Nanobody replacements against a DUF2726 domain-containing protein

The surface this nanobody covers is made of two helical stretches, a short loop running out of the first, and a little of a nearby strand. It belongs to a DUF2726 domain-containing protein from Alphaproteobacteria, and the sequence here may be just one domain. All structures and binding effects are computed, not measured, so they may be mistaken.

Target: MSLPAASAIFEENDVSDTENQIRFVNQAELRAVRPVNKEAVRVLYALDEWIVANQPDWRMSFEVSMGAFIKTSYDLEDRMQKAAFSSYNSKRVDFLLIDRFGHPMLAVEYHGTGHDLSDDAPDRMEVKCLALQRAGIPLVEIPAKASKSNILRMVAERLATGALSPTQPSALP

Starting nanobody: QVQLVESGGGLVQPGRSLRLSCAASGYILGFFGIAWYRQAPGKQRELVASIKGPSTTDYADSVKGRFTISRDNGKNTVYLQMNSLKPEDTAVYYCNVQVLDYWGQGTQVTVSS

The two are predicted to dock like this:
Amino acid sequence: MSLPAASAIFEENDVSDTENQIRFVNQAELRAVRPVNKEAVRVLYALDEWIVANQPDWRMSFEVSMGAFIKTSYDLEDRMQKAAFSSYNSKRVDFLLIDRFGHPMLAVEYHGTGHDLSDDAPDRMEVKCLALQRAGIPLVEIPAKASKSNILRMVAERLATGALSPTQPSALP
Amino acid sequence: QVQLVESGGGLVQPGRSLRLSCAASGYILGFFGIAWYRQAPGKQRELVASIKGPSTTDYADSVKGRFTISRDNGKNTVYLQMNSLKPEDTAVYYCNVQVLDYWGQGTQVTVSS
Repeated sequence: MSLPAASAIFEENDVSDTENQIRFVNQAELRAVRPVNKEAVRVLYALDEWIVANQPDWRMSFEVSMGAFIKTSYDLEDRMQKAAFSSYNSKRVDFLLIDRFGHPMLAVEYHGTGHDLSDDAPDRMEVKCLALQRAGIPLVEIPAKASKSNILRMVAERLATGALSPTQPSALP
Repeated sequence: QVQLVESGGGLVQPGRSLRLSCAASGYILGFFGIAWYRQAPGKQRELVASIKGPSTTDYADSVKGRFTISRDNGKNTVYLQMNSLKPEDTAVYYCNVQVLDYWGQGTQVTVSS
């Protein structure tokens, strides 16, 4: 006995189709979750304190897709640019500090002990670190259980020396 | 190690002006809250002025209207413009990176007739 044609099965389960998406979402059990877990909240508060003490017009974003703030040069026919974008686009940084105009000033990664550490695999971090470096965005990696004073110091030290690298002058006005 | 270097101090007559500078090499001051403190002989160190971000400033009451803190991020320098100097302003002036608790060696300002 034949199965439905492959195209008919695909259309009923095509996740890009809006009517299917509505059907799937309506049938799902959904719940709200914290984008910053309990362990990482300590980093959030330390970063907020740093902003208040040093750059009160800066803002903090959470779980930010790297494709949202790092772009490749536009070229419709450049497959290498497309491949580069695809390599980092869906990767995320745990926190992103931005200035009052929205410029990315510091990316922060928290290497906690929790179940969200799949994004911390060495190969994925290598791509993430390289993309941030090539975009001239400093990165600080906060180890598990770092104290507030250690977090403040690590942020300060990275910013104090990071924008003097040969990749970018200070982005301050 | 990174060090803050204050300069611009000296001996001046009352009513005159001085401009103090705070600089560091290999260290971007523009990201940090920066403060000027002063300490007269036998007195405790006191906050004079502070700057956060590009222009969020605060001043001790004794210097408001006479002193102005500013920064030039292109020169990686924070300034304290001191106008209408009084003998009471005589002190060693120190630059401080507040979050890191880094201090310079200080520069002497002496205001006397």

Numbering is sequential along each chain and follows no antibody scheme. At the start, the binder's CDR1 lies against target Trp50, Trp58, Met105 and the helix carrying Ala156, Leu159 and Ala160. CDR2 follows the target from Ala53 to Pro56, and CDR3 meets target Asn54 and Ala156. Each mutant is made from, and compared with, the leading design at that point, which I call the reference. Replacements are always in the binder.

1. L100I/Y102R is predicted to be tolerated, with about no change in binding. In CDR3, Leu100 rests against target Ala156, whereas Ile only grazes it. Binder Tyr102 just brushes target Glu157, and Arg forms no lasting contact, despite carrying the opposite charge to that glutamate. A complementary charge nearby does not guarantee a salt bridge. The starting design remains the reference.

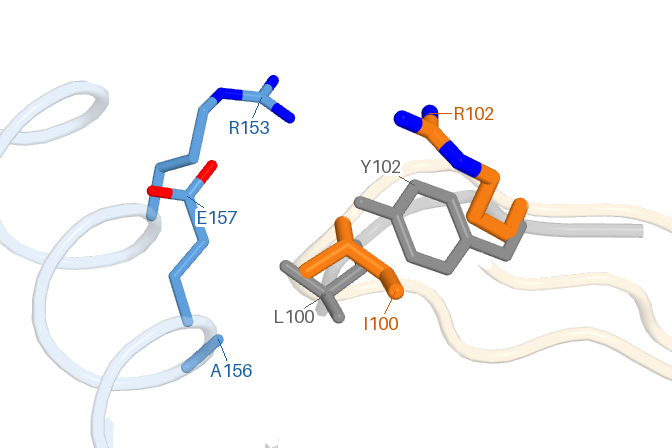
L100I/Y102R near target Arg153, Ala156 and Glu157, with old side chains in gray, new ones in orange and target residues in blue. In every panel, a dashed line is a polar contact in that particular model; the text counts only contacts that most of the models share.

2. I28K/F32Y is predicted to bind much more weakly. In the reference's CDR1, Ile28 makes a backbone hydrogen bond with target Ala160 and leans on Ala163, while binder Phe32 sits among target Trp50, Ala156, Leu159 and Ala160. The mutant cannot be placed reliably on the target. A hydroxyl may be costly in such nonpolar surroundings, but the new Lys could also be responsible. Neither replacement is kept.

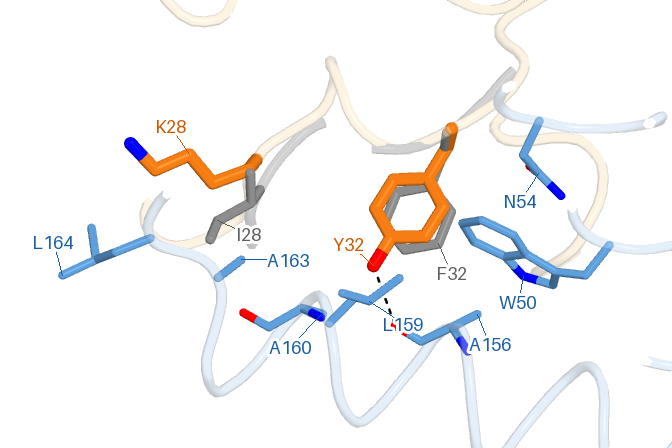
I28K/F32Y with target Trp50, Ala156, Leu159, Ala160 and Ala163.

3. G53I is predicted to be very damaging. Gly53 in CDR2 hydrogen bonds to target Asn54, backbone to backbone, and with Ile there the complex has no dependable geometry. Glycine lets two backbones approach closely and adopts angles that other residues find difficult. A branched side chain probably interferes with one or both of these. The reference is unchanged.

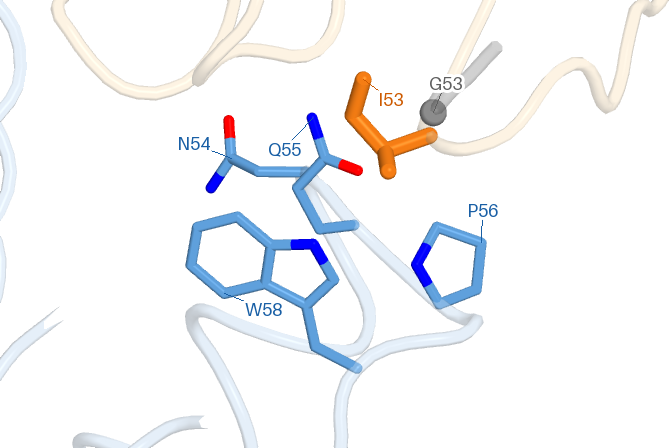
G53I, overlaid on the reference's pose, beside target Asn54, Gln55, Pro56 and Trp58.

4. I28N/G33A is predicted to bind more tightly and becomes the reference. Asn28 keeps the backbone bond to target Ala160 and trades Ile's contact with Ala163 for a hydrogen bond to the backbone of target Leu164. Binder Ala33, also in CDR1, preserves Gly's backbone bond to target Asn54, and binder Lys52 now lies against that residue too. The added hydrogen bond may help, as may a stiffer loop with Ala, but the two effects cannot be separated.

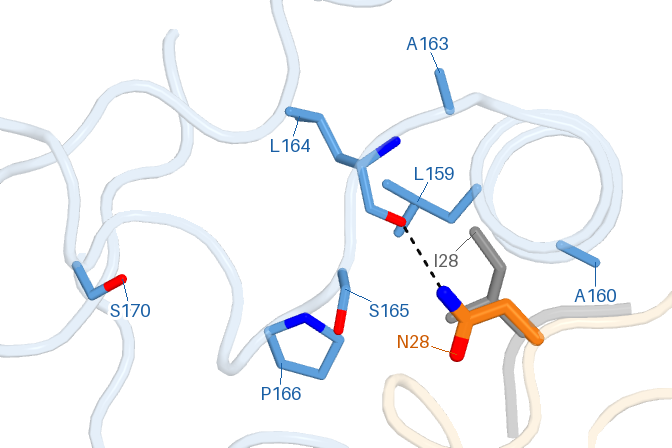
The I28N replacement near target Leu159, Ala160, Ala163 and Leu164.

5. F31L/G53D is predicted to bind far worse. In CDR1, Phe31 makes a backbone hydrogen bond to target Gln55, and its ring nestles among target Trp58, Met105, Leu159 and the stretch from Leu164 to Pro166. The mutant has no trustworthy placement. Leu might fill this hydrophobic site poorly, but Asp53 also adds bulk and charge where Gly meets target Asn54, which could be enough alone. Both are dropped.

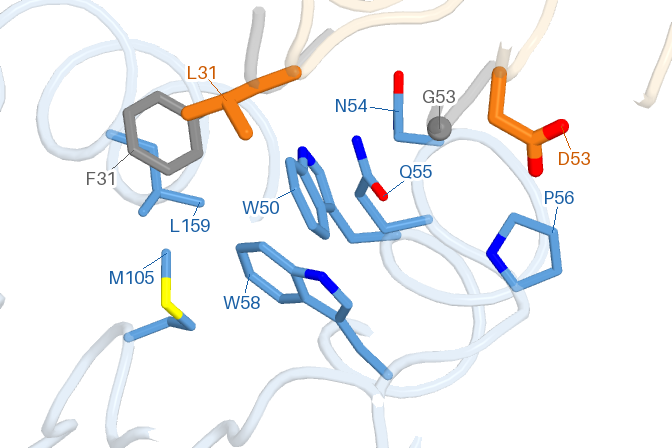
F31L/G53D with target Asn54, Gln55, Trp58, Met105 and Leu159.

6. F31W is predicted to bind more weakly. Trp retains the backbone bond to target Gln55 and the contacts with Trp58, Met105 and Leu159, but loses those with target Leu164, Ser165 and Pro166. A larger ring does not automatically touch more of the target. Here it may push the neighbouring stretch aside, which suggests that Phe is nearer the size of the site. Phe31 stays.

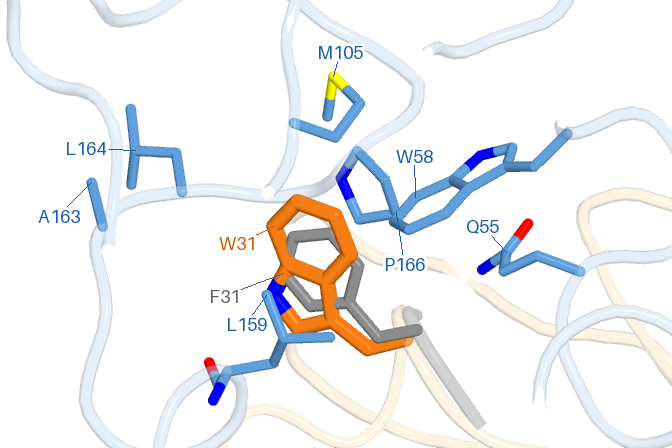
F31W among target Gln55, Trp58, Met105, Leu159, Leu164 and Pro166.

7. T56Y is predicted to be advantageous. In the reference, CDR2's Thr56 only skims target Pro56. Tyr lies against both target Pro56 and Asp57 and hydrogen bonds to the latter. Aromatic rings sit well on proline, and a phenolic hydroxyl is a good partner for a carboxylate, so Tyr probably serves both halves of this patch. This mutant is the new reference.

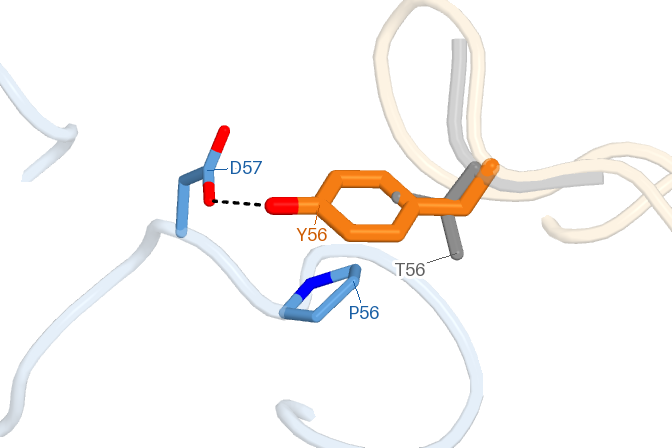
T56Y next to target Pro56 and Asp57.

8. G26D/K52G is predicted to be severely damaging. Gly26 in CDR1 has only glancing contact with target Ala160 and Thr161. Lys52 in CDR2 does more, hydrogen bonding to the backbone of target Val52 and lying along target Asn54 and Pro56. No convincing complex emerges for the mutant. Removing the Lys side chain is the likelier cause, though Asp26 may contribute, and the reference stands.

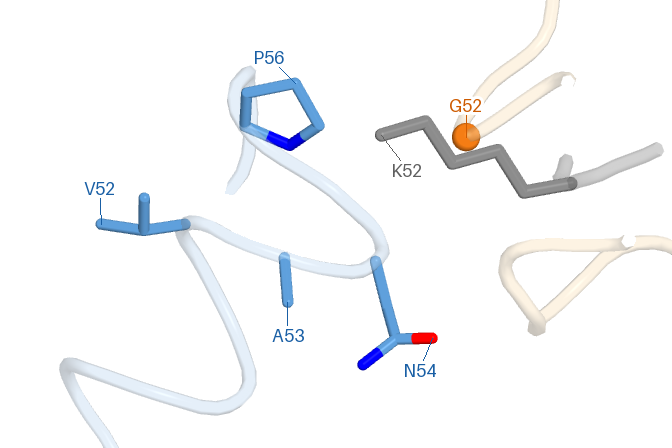
The K52G replacement beside target Val52, Ala53, Asn54 and Pro56.

9. Y56P is predicted to bind much worse and is discarded. Pro has no persistent contact with the target, so Tyr's interactions with target Pro56 and Asp57 vanish. Binder Asn28 gains contact with target Leu164, but binder Phe31, Lys52 and Val99 lose their contacts with target Leu164, Asn54 and Ala156, respectively. Such scattered changes suggest that proline, besides lacking reach, distorts CDR2 and shifts the whole binder.

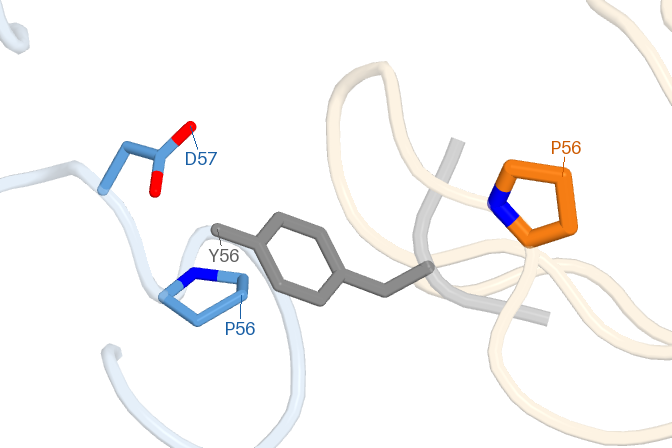
Y56P next to target Pro56 and Asp57.

10. N28I/K52Y is predicted to bind far more weakly. Ile28 loses Asn's hydrogen bonds to target Ala160 and Leu164 and merely brushes Leu159 and Ala160. Binder Tyr52 still meets target Pro56, but gives up the bond to Val52 and the contact with Asn54. Binder Phe31 also loses its bond to target Gln55 and its contacts with Leu164 and Ser165. Since the starting design accommodates Ile28, losing Lys is the stronger suspect, though unproven. Neither is carried forward.

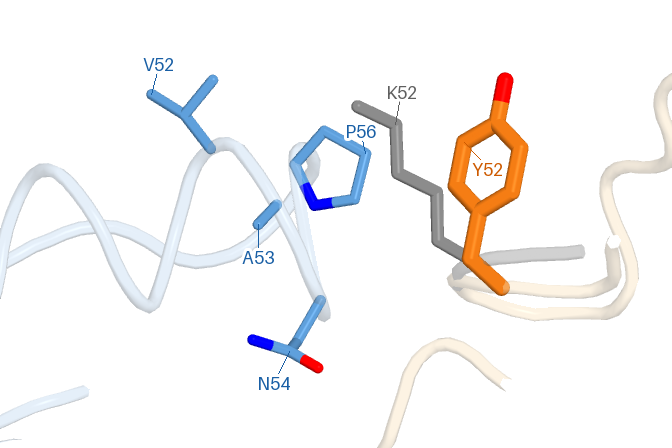
The K52Y replacement beside target Val52, Ala53, Asn54 and Pro56.

11. G53Y/P54L is predicted to be highly damaging. Binder Pro54 hardly reaches target Asp57, while its neighbour Gly53 supplies the backbone bond to target Asn54. The mutant's position on the target is uncertain. Tyr53 plausibly crowds the backbones, as Ile seems to, although removing the proline could also reshape CDR2. The reference keeps both original residues.

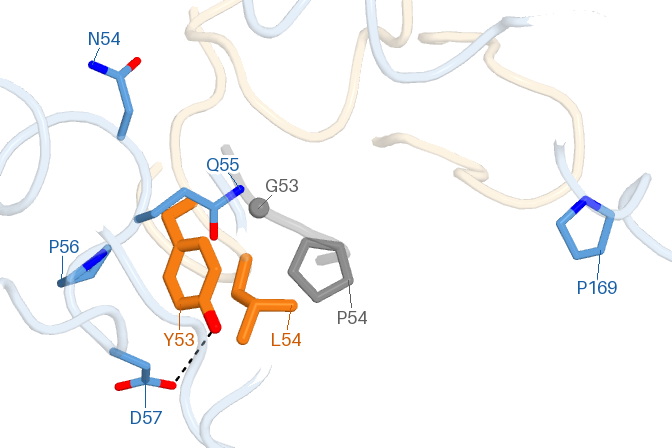
G53Y/P54L near target Asn54, Gln55, Pro56 and Asp57.

12. Y56R is predicted to bind worse. Arg still lies against target Pro56 and forms a salt bridge with Asp57, in place of Tyr's hydrogen bond and close contact there. Binder Val99 also loses touch with target Ala156. An exposed salt bridge competes with water and must immobilize a flexible side chain, so it may be worth less than a ring that both covers the patch and hydrogen bonds. Tyr56 is retained.

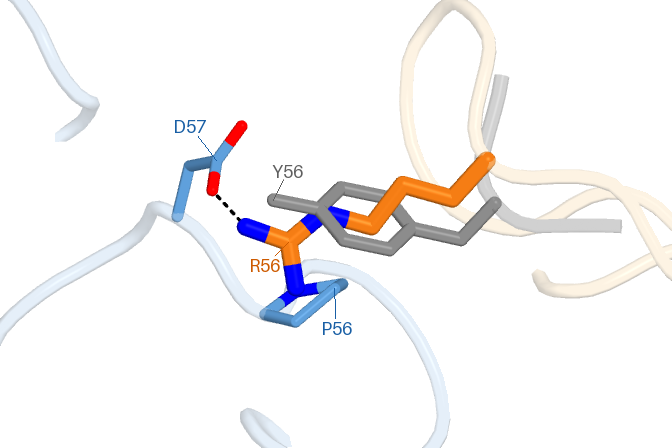
Y56R next to target Pro56 and Asp57.

13. Y27T/G53A is predicted to bind more weakly. In CDR1, Thr27 keeps Tyr's contact with target Ala160 and adds a hydrogen bond to its backbone, but binder Asn28 loses its own bond there. Binder Ala53 only grazes target Asn54 to Pro56, without Gly's backbone bond. Binder Lys52 and Tyr56 ease away from target Asn54 and Asp57, respectively, while binder Leu100 gains target Glu157. Even a methyl group may be too much at position 53, though Thr27 could share the blame. The mutant is set aside.

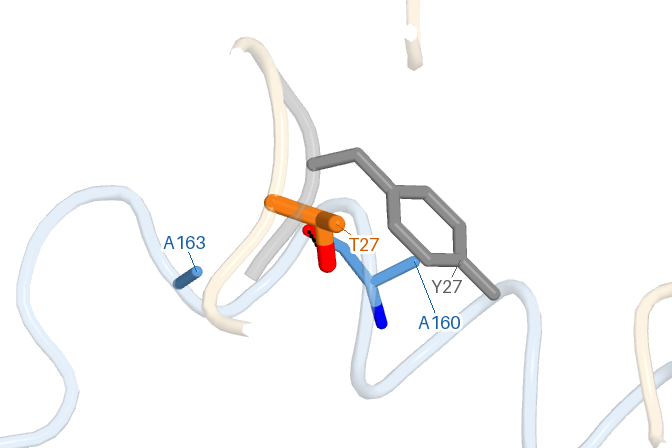
The Y27T replacement beside target Ala160 and Ala163.

14. Y27F/V99P is predicted to bind better and takes over as the reference. Phe27 rests on target Ala160 as Tyr does, and CDR3's Pro99 meets target Ala156 as Val does. Elsewhere, binder Ala33 settles against target Asn54, and binder Leu100 gains target Glu157 and Ala160. However, binder Asn28 loses its backbone bond to Ala160, and binder Phe31 loses target Ser165 and Pro166. These trades do not clearly explain the gain. Proline may hold CDR3 in a useful shape, but neither replacement is tested alone.

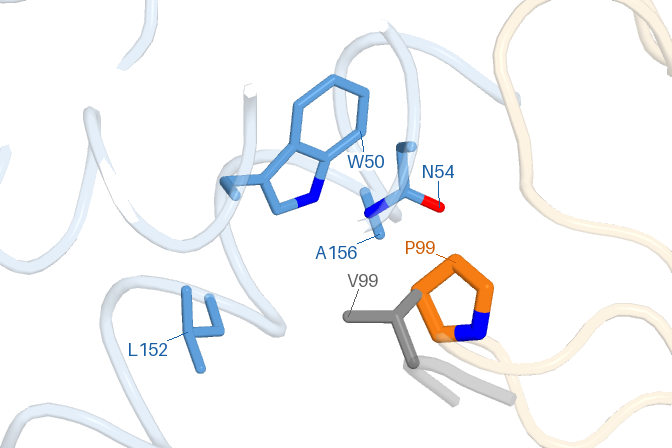
The V99P replacement among target Trp50, Asn54, Leu152 and Ala156.

15. F32Y/G53Y is predicted to bind a great deal worse. It adds a hydroxyl to the binder ring that sits among target Trp50, Ala156, Leu159 and Ala160, and a large side chain where the binder's backbone meets target Asn54. No reliable arrangement is found. Given G53I, Tyr53 could account for this alone, so little is learned about Tyr32. The reference stays.

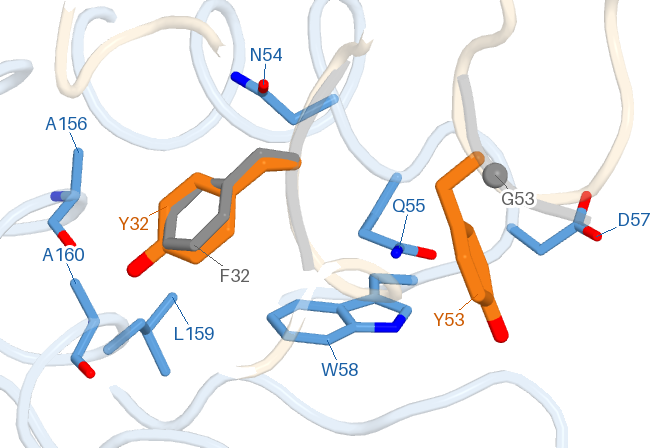
F32Y/G53Y, overlaid on the reference's pose, with target Asn54, Gln55, Ala156, Leu159 and Ala160.

16. F27D/F32Y is predicted to be strongly damaging and is not kept. Asp puts a charge where binder Phe27 covers the nonpolar target Ala160, and Tyr32 brings its hydroxyl to the site formed by target Trp50, Ala156, Leu159 and Ala160. The binding geometry is left unresolved. Every mutant containing F32Y is predicted to bind far worse, which is suggestive, but each carries another replacement that could be the cause.

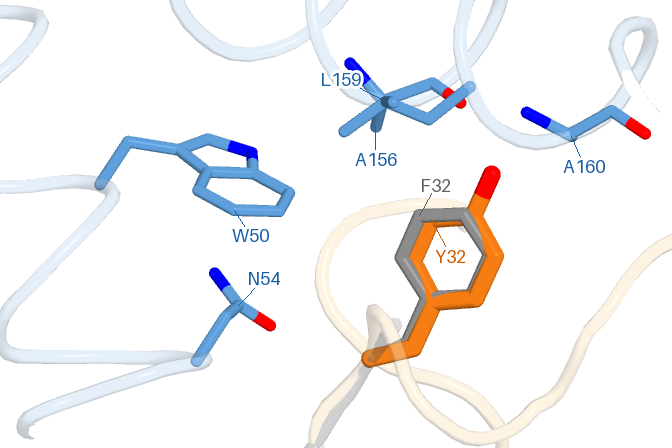
The F32Y replacement, overlaid on the reference's pose, among target Trp50, Asn54, Ala156, Leu159 and Ala160.

The best design overall is mutant 14, which carries Y27F/I28N/G33A/T56Y/V99P. It is predicted to bind much more tightly than the starting nanobody, and its interface is modelled with confidence.

Final nanobody: QVQLVESGGGLVQPGRSLRLSCAASGFNLGFFAIAWYRQAPGKQRELVASIKGPSYTDYADSVKGRFTISRDNGKNTVYLQMNSLKPEDTAVYYCNVQPLDYWGQGTQVTVSS

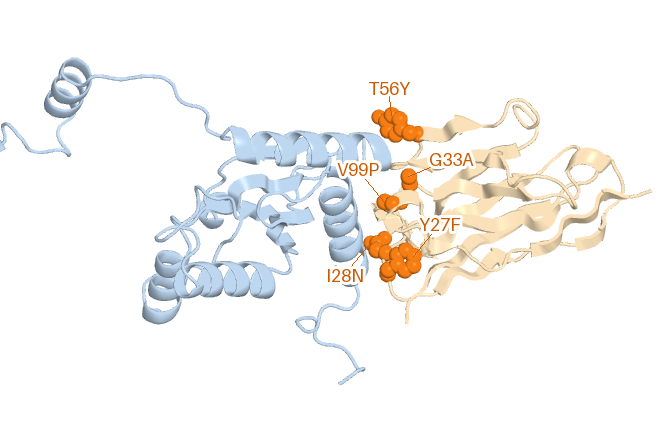
The whole final complex, with the target in pale blue, the binder in pale orange and side chains that differ from the start as orange spheres.

For this target, the predictions favor a hydrophobic centre supplied by CDR1: Phe31 against target Trp58, Met105 and Leu159, and Phe32 against target Trp50, Ala156, Leu159 and Ala160. Nonpolar Phe27, Pro99 and Leu100 in the binder cover the same helix. Binder Asn28 and Ala33 are favored as a pair, although Asn28 is not among the main final contacts.

Along target Asn54 and Gln55, the predictions favor close backbone hydrogen bonding from binder Gly30, Ala33 and especially Gly53. They also favor a long hydrogen bond donor, Lys, at binder position 52 to reach the backbone of target Val52, and a ring with a hydroxyl, Tyr, at binder position 56 for target Pro56 and Asp57.

The clearest things to avoid in the binder are bulk at position 53, Trp at 31, and Pro or Arg at 56. On evidence from paired replacements only, the predictions also argue against Ala at 53, a hydroxyl on Phe32, a negative charge at 27 and the loss of Lys52.